The target is a DUF4649 domain-containing protein from Enterococcus.

Target sequence: MLEIHYLKNGSKEIATVESPERFLASQYLEVPPFEDHYPVEEVFLDGKRITLRDRTISGLFNYLNTK

Starting antibody Fv, numbered sequentially along each chain: VH: QVQLQESGPGLVKPSETLSLTCTVSGGSIFGGRTSLGWIRQPPGKGLEWIGSILSIGLALYNPSLKSRVTISVDTSKNQFSLKMNSMTAADTAVYYCARTRPRRRSSGGRGSSNAFAYWGQGTLVTVSS VL: QSALTQPPSVSGAPGQRVAISCTGSSADPRIFDDIHWYQQLPRTAPKLLIYGKNTRPSGVPDRFSGSQSGTSASLVITGLQPEDEADYFCQSIDADLFTLVFGTGTKVTVL

All structures and outcomes described here come from computational prediction, and no affinity has been measured.

Round 1 applies heavy Leu58Gln + light Asp34Glu to the starting design, the first incumbent, and predicted affinity is much lower. In the incumbent, heavy Leu58 packs against target Glu21 and light Asp34 against target Glu30. The variant cannot be placed reliably on the target. Losing a nonpolar surface or extending an acid toward Glu30 could each be costly, but the two effects cannot be separated.

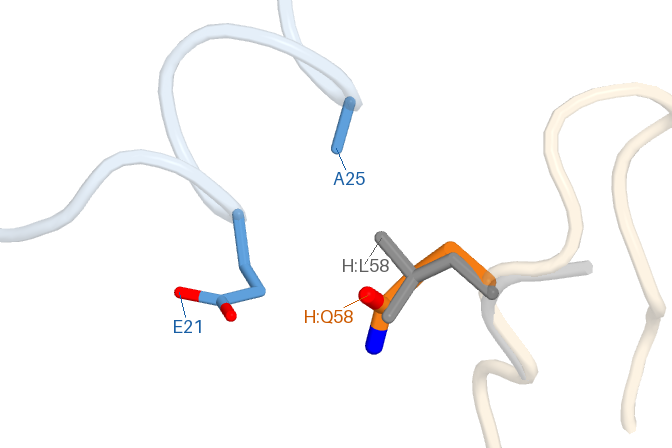
Heavy Leu58Gln near target Glu21 and Ala25, with the variant laid onto the earlier pose (old side chain gray, new side chain orange, target residues blue). The close-ups each come from a single predicted structure, whose polar contacts are dashed; some don't hold up in repeat predictions, and the text doesn't count them.

In round 2, light Asp33Tyr + light Phe98Asn gives lower predicted affinity. Light Asp33 hydrogen-bonds to the backbone of target Glu30 and Val31, while light Phe98 rests on target Arg22, Ala25, Ser26 and Leu29. No dependable pose emerges for the variant. Tyrosine probably cannot reproduce the carboxylate's bonds, and asparagine offers little of the ring's packing surface.

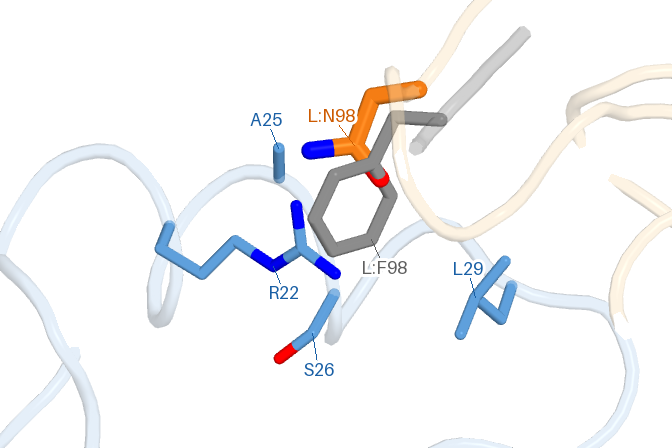
Light Phe98Asn with target Arg22, Ala25, Ser26 and Leu29.

Round 3 tests heavy Ser55Thr alone, and predicted affinity is lower. The serine hydrogen-bonds to target Tyr28. Threonine retains a hydroxyl, yet the complex is no longer modelled with confidence, which suggests that this part of CDR-H2 has little room for an added methyl group.

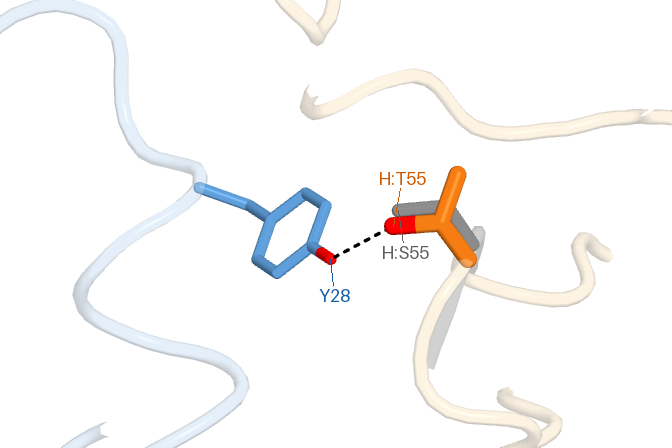
Heavy Ser55Thr beside target Tyr28.

With light Asp34Phe in round 4, predicted affinity is higher, and the variant becomes the incumbent. The aspartate packed only against target Glu30, whereas the phenylalanine also reaches target Val31. Heavy Arg33 additionally gains contact with target Phe61. The likely benefit is twofold: an acid is removed from beside another acid, and a broad nonpolar face covers more of the target loop.

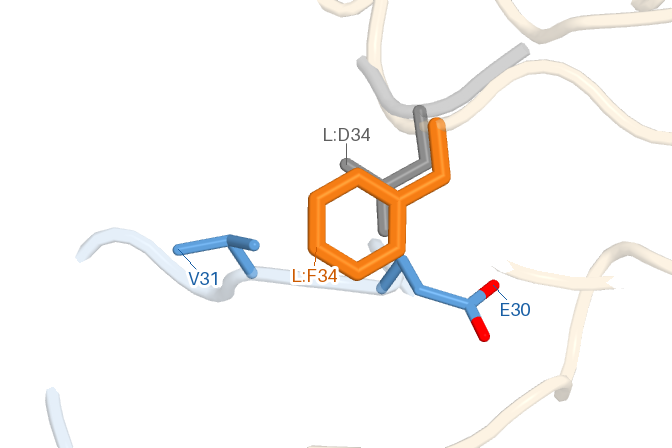
Light Asp34Phe with target Glu30 and Val31.

Round 5 combines heavy Thr34Tyr + heavy Arg110Asn, for a lower predicted affinity. Before and after substitution, heavy position 34 only grazes target Tyr28 and heavy position 110 only grazes target Glu30. These contacts do not explain the result, although losing a positive charge near an acidic loop may contribute.

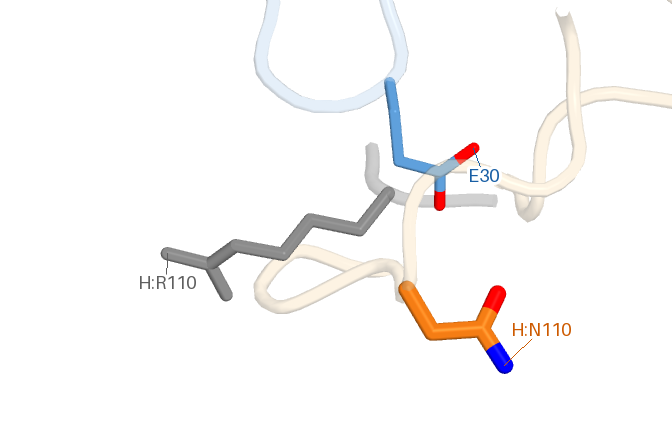
Heavy Arg110Asn near target Glu30, with the earlier binder laid onto the new pose.

Heavy Ile56Tyr + light Asp33Phe, in round 6, also yields lower predicted affinity. Heavy Ile56 sits among target Leu24, Tyr28, Phe61 and Asn65, but the tyrosine leaves this cluster and merely brushes target Lys67. Light Phe33 cannot form the aspartate's hydrogen bonds and keeps no steady contact, and heavy Arg103 comes away from target Pro32. Both substitutions give up an anchor, so neither can be singled out.

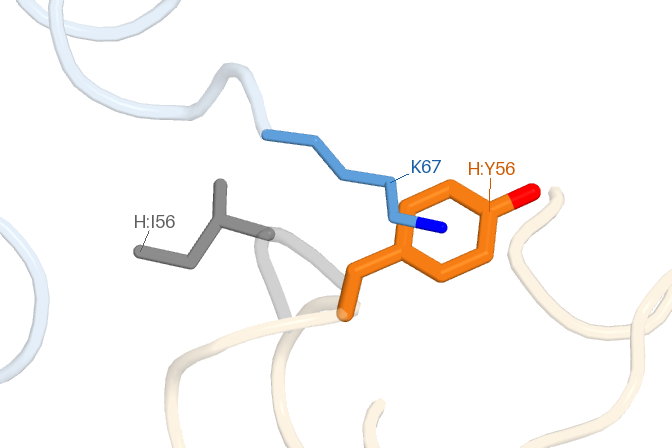
Heavy Ile56Tyr and target Lys67, with the earlier binder laid onto the new pose.

Round 7 introduces heavy Ser55Glu + light Ala95Pro, and predicted affinity is lower than the incumbent's. Light Pro95 packs on target Leu29 as the alanine did, but heavy Glu55 loses the hydrogen bond to target Tyr28. Although the heavy Asn114 backbone gains a bond to target Glu30, heavy Arg33 releases target Tyr28 and Phe61, and heavy Leu54 releases target Ala25. These heavy-chain losses fit the idea that position 55 needs a small side chain, though the proline may share responsibility.

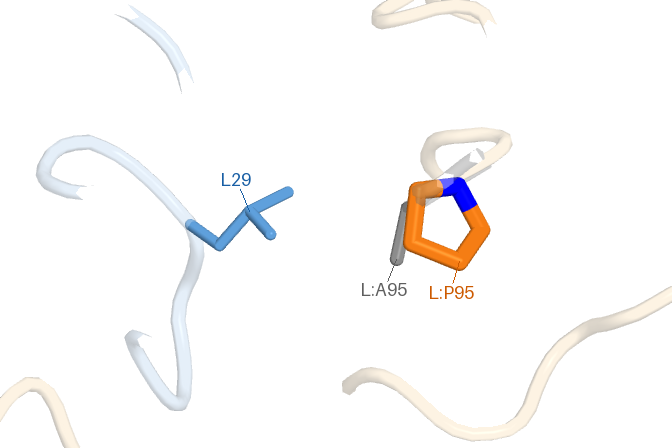
Light Ala95Pro against target Leu29.

For heavy Leu54Gln + heavy Asn114Arg in round 8, predicted affinity is far lower. Heavy Leu54 packs on target Ala25 and Tyr28, and heavy Asn114 hydrogen-bonds to the backbone of that same tyrosine. The variant has no trustworthy pose. Making one neighbor of Tyr28 polar and another much longer plausibly disturbs its surroundings from two sides.

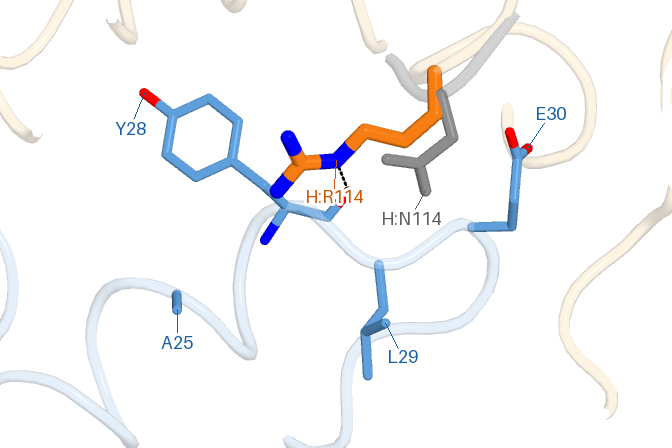
Heavy Asn114Arg with target Ala25, Tyr28, Leu29 and Glu30.

Round 9 pairs heavy Ser112Gly + light Asp33Glu, and the higher predicted affinity makes this the new incumbent. Light Glu33 preserves the aspartate's packing on target Leu29 and Glu30 and its bonds to the backbone of Glu30 and Val31, still with a like charge nearby. Heavy Gly112 gives up the serine's hydrogen bonds to target Glu30, but the heavy Asn114 backbone and light His36 each gain one. The longer acid or the more flexible glycine may let the loops settle better around Glu30; neither is tested alone.

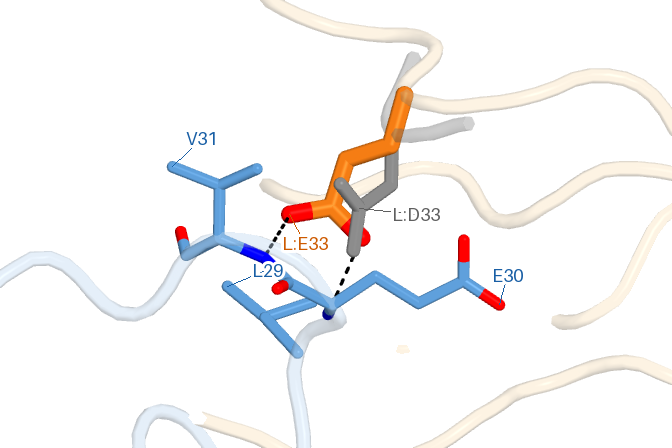
Light Asp33Glu with target Leu29, Glu30 and Val31.

In round 10, heavy Ser113Lys leaves predicted affinity lower. The serine only skims target Tyr28 and Glu30. The lysine packs on Glu30, bonds to it through its own backbone and reaches the backbone of target Leu29, while heavy Asn114 gains a bond to the Tyr28 backbone. However, light Phe34 loses target Val31, and heavy Arg103 loses its salt bridge with target Asp36. A long side chain here appears to make its contacts at its neighbors' expense.

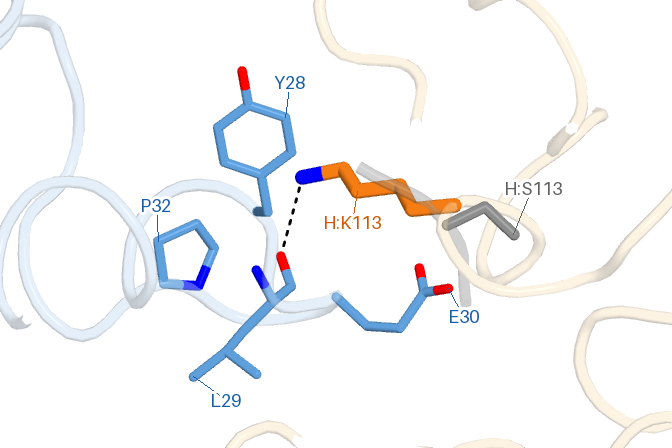
Heavy Ser113Lys with target Tyr28, Leu29, Glu30 and Pro32.

Round 11 makes heavy Ile56Leu + heavy Asn114Ser, and predicted affinity is again lower. Heavy Ser114 keeps the backbone bond to target Glu30, but heavy Leu56 leaves the isoleucine's cluster and only grazes target Lys67. CDR-H2 rearranges: heavy Ser55 bonds to target Asn65 instead of Tyr28, the heavy Leu54 backbone bonds to Tyr28, and heavy Leu58 meets target Leu24. The salt bridge to target Asp36 also goes. Hydrophobicity alone seems insufficient at heavy position 56, although the second substitution limits that inference.

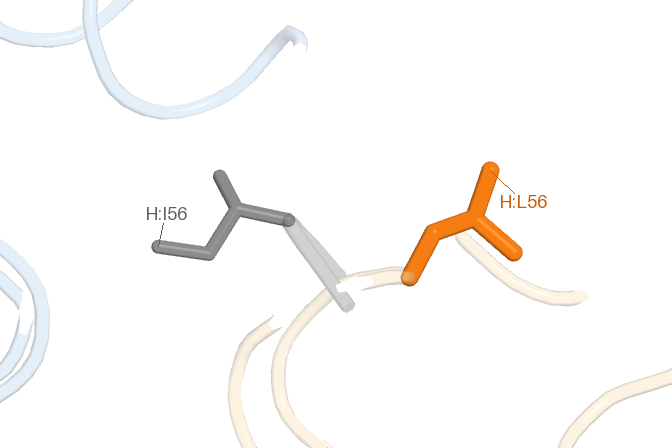
Heavy Ile56Leu, with the earlier binder laid onto the new pose and no target residue close enough to draw.

Heavy Leu60Ile, in round 12, leaves predicted affinity about the same, and the incumbent is retained. The leucine has no steady target contact, and the isoleucine makes only a glancing one with target Ala25. This position seems too peripheral for the change in branching to matter.

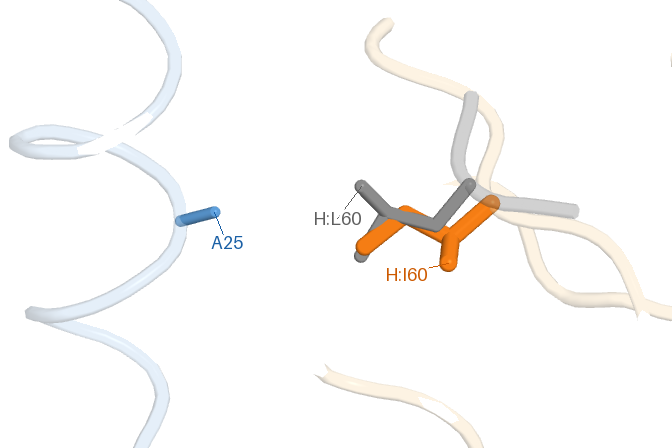
Heavy Leu60Ile near target Ala25.

Round 13 tests heavy Arg103Ser, with essentially unchanged predicted affinity, so the incumbent stays. The salt bridge with target Asp36 disappears and the serine makes no lasting contact, while heavy Asn114 gains a bond to the backbone of target Tyr28. The bridge thus appears dispensable or easily compensated, and its loss is an unlikely explanation for rounds 10 and 11.

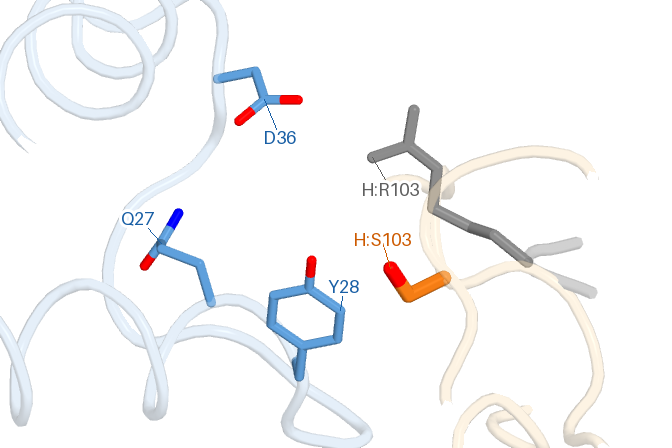
Heavy Arg103Ser with target Gln27, Tyr28 and Asp36.

Light Ile93Leu + light Phe98Met in round 14 results in lower predicted affinity. Light Leu93 still packs on target Leu29, and light Met98 keeps target Arg22, Ala25 and Leu29 but no longer reaches Ser26. The light Ala95 backbone gains a bond to Arg22, and the bridge from heavy Arg103 to target Asp36 is lost. A flexible methionine may cover the helix less well than a flat ring, though the leucine could also contribute.

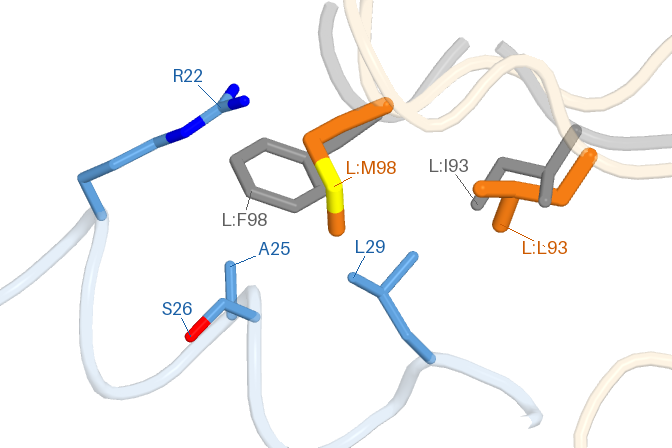
Light Ile93Leu + light Phe98Met with target Arg22, Ala25, Ser26 and Leu29.

In round 15, heavy Ile56Glu gives lower predicted affinity. The glutamate keeps neither the packing on target Leu24, Tyr28, Phe61 and Asn65 nor the backbone bond to Tyr28, and the pose shifts. Heavy Ser55, heavy Arg103 and light Glu33 lose their bonds to target Tyr28, Asp36 and Val31, respectively. Heavy Leu58 picks up target Leu24, and heavy Asn114 bonds to the Glu30 backbone. A charge suits this largely nonpolar site poorly, and since tyrosine and leucine also leave it, the isoleucine's branched shape probably matters too.

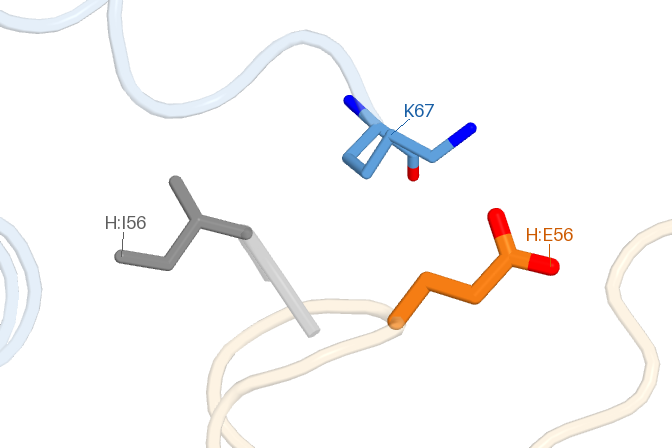
Heavy Ile56Glu and target Lys67, with the earlier binder laid onto the new pose.

Round 16 brings heavy Arg103His + heavy Gly111Lys; predicted affinity is higher, and both are carried into the new incumbent. Heavy His103 only brushes target Asp36, and heavy Lys111, like the glycine, only brushes target Glu30. The gains appear at heavy Arg110, which now bonds to the backbone of target Gln27 and packs on Glu30 and Pro32, while heavy Arg33 loses a salt bridge with Asp36. The pair probably acts indirectly, by reshaping CDR-H3. Removing Arg103 was neutral in round 13, but that does not establish which substitution helps here.

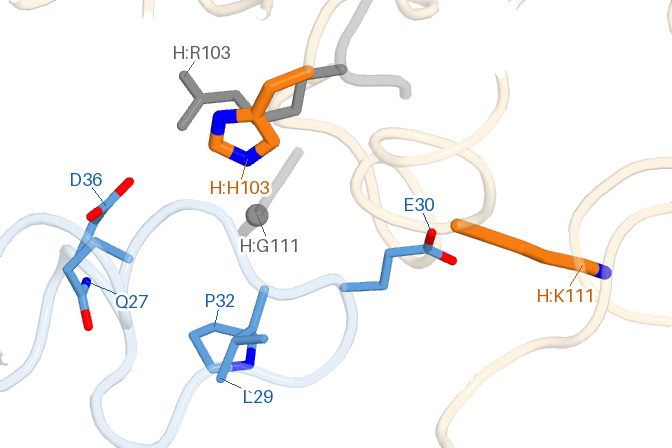
Heavy Arg103His + heavy Gly111Lys with target Gln27, Leu29, Glu30, Pro32 and Asp36.

With heavy Arg105Asp + heavy Ser113Ala in round 17, predicted affinity is little changed, and neither substitution is kept. Heavy position 105 has no steady target contact with either charge. Heavy Ala113 packs on target Glu30, which the serine only skimmed. Heavy Arg33 regains its bridge to target Asp36, while heavy Gly112 loses a backbone bond to Glu30, so the changes may offset one another.

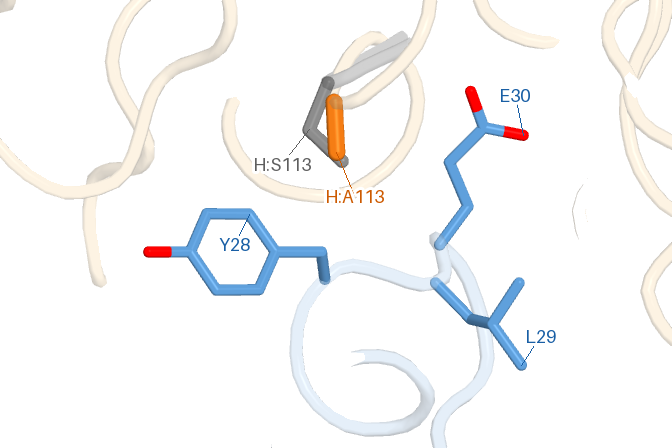
Heavy Ser113Ala with target Tyr28, Leu29 and Glu30.

The best design is that of round 16, carrying heavy Arg103His + Gly111Lys + Ser112Gly and light Asp33Glu + Asp34Phe. Its predicted affinity is much higher than that of the starting design, and its interface is modelled with moderate confidence.

Final sequence: VH: QVQLQESGPGLVKPSETLSLTCTVSGGSIFGGRTSLGWIRQPPGKGLEWIGSILSIGLALYNPSLKSRVTISVDTSKNQFSLKMNSMTAADTAVYYCARTRPHRRSSGGRKGSNAFAYWGQGTLVTVSS VL: QSALTQPPSVSGAPGQRVAISCTGSSADPRIFEFIHWYQQLPRTAPKLLIYGKNTRPSGVPDRFSGSQSGTSASLVITGLQPEDEADYFCQSIDADLFTLVFGTGTKVTVL

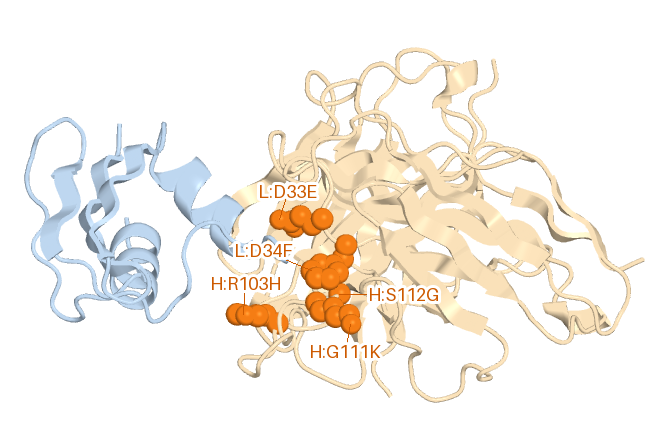
The whole final complex, with the target pale blue, the binder pale orange and side chains that differ from the start shown as orange spheres.

On the target's helical surface, the predictions favor closely fitted, mostly nonpolar side chains. Heavy Ile56 fills the site formed by target Leu24, Tyr28, Phe61 and Asn65, and the small heavy Ser55 hydrogen-bonds to Tyr28, with heavy Leu54, Leu58 and Arg33 packing alongside. Light Phe98 spans target Arg22 to Leu29, with light Ile93 and Ala95 also on Leu29 and light Asp96 paired with Arg22.

Along the adjoining target loop, the predictions favor a carboxylate at light 33 to bond to the backbone of Glu30 and Val31, and a phenylalanine at light 34 to cover those residues. Light His36 and the backbones of heavy Gly112 and Asn114 bond to target Glu30, while heavy Arg110 reaches target Gln27, Pro32 and Asp36. Heavy 60, 103 and 105 appear tolerant.

The predictions argue most directly against enlarging heavy 55, placing an acid at heavy 56, keeping one at light 34, or putting a long side chain at heavy 113. On weaker evidence from paired substitutions, they also disfavor other hydrophobic shapes at heavy 56, aromatics at light 33, glutamine at heavy 54 or 58, replacement of heavy Asn114, and loss of the ring at light 98.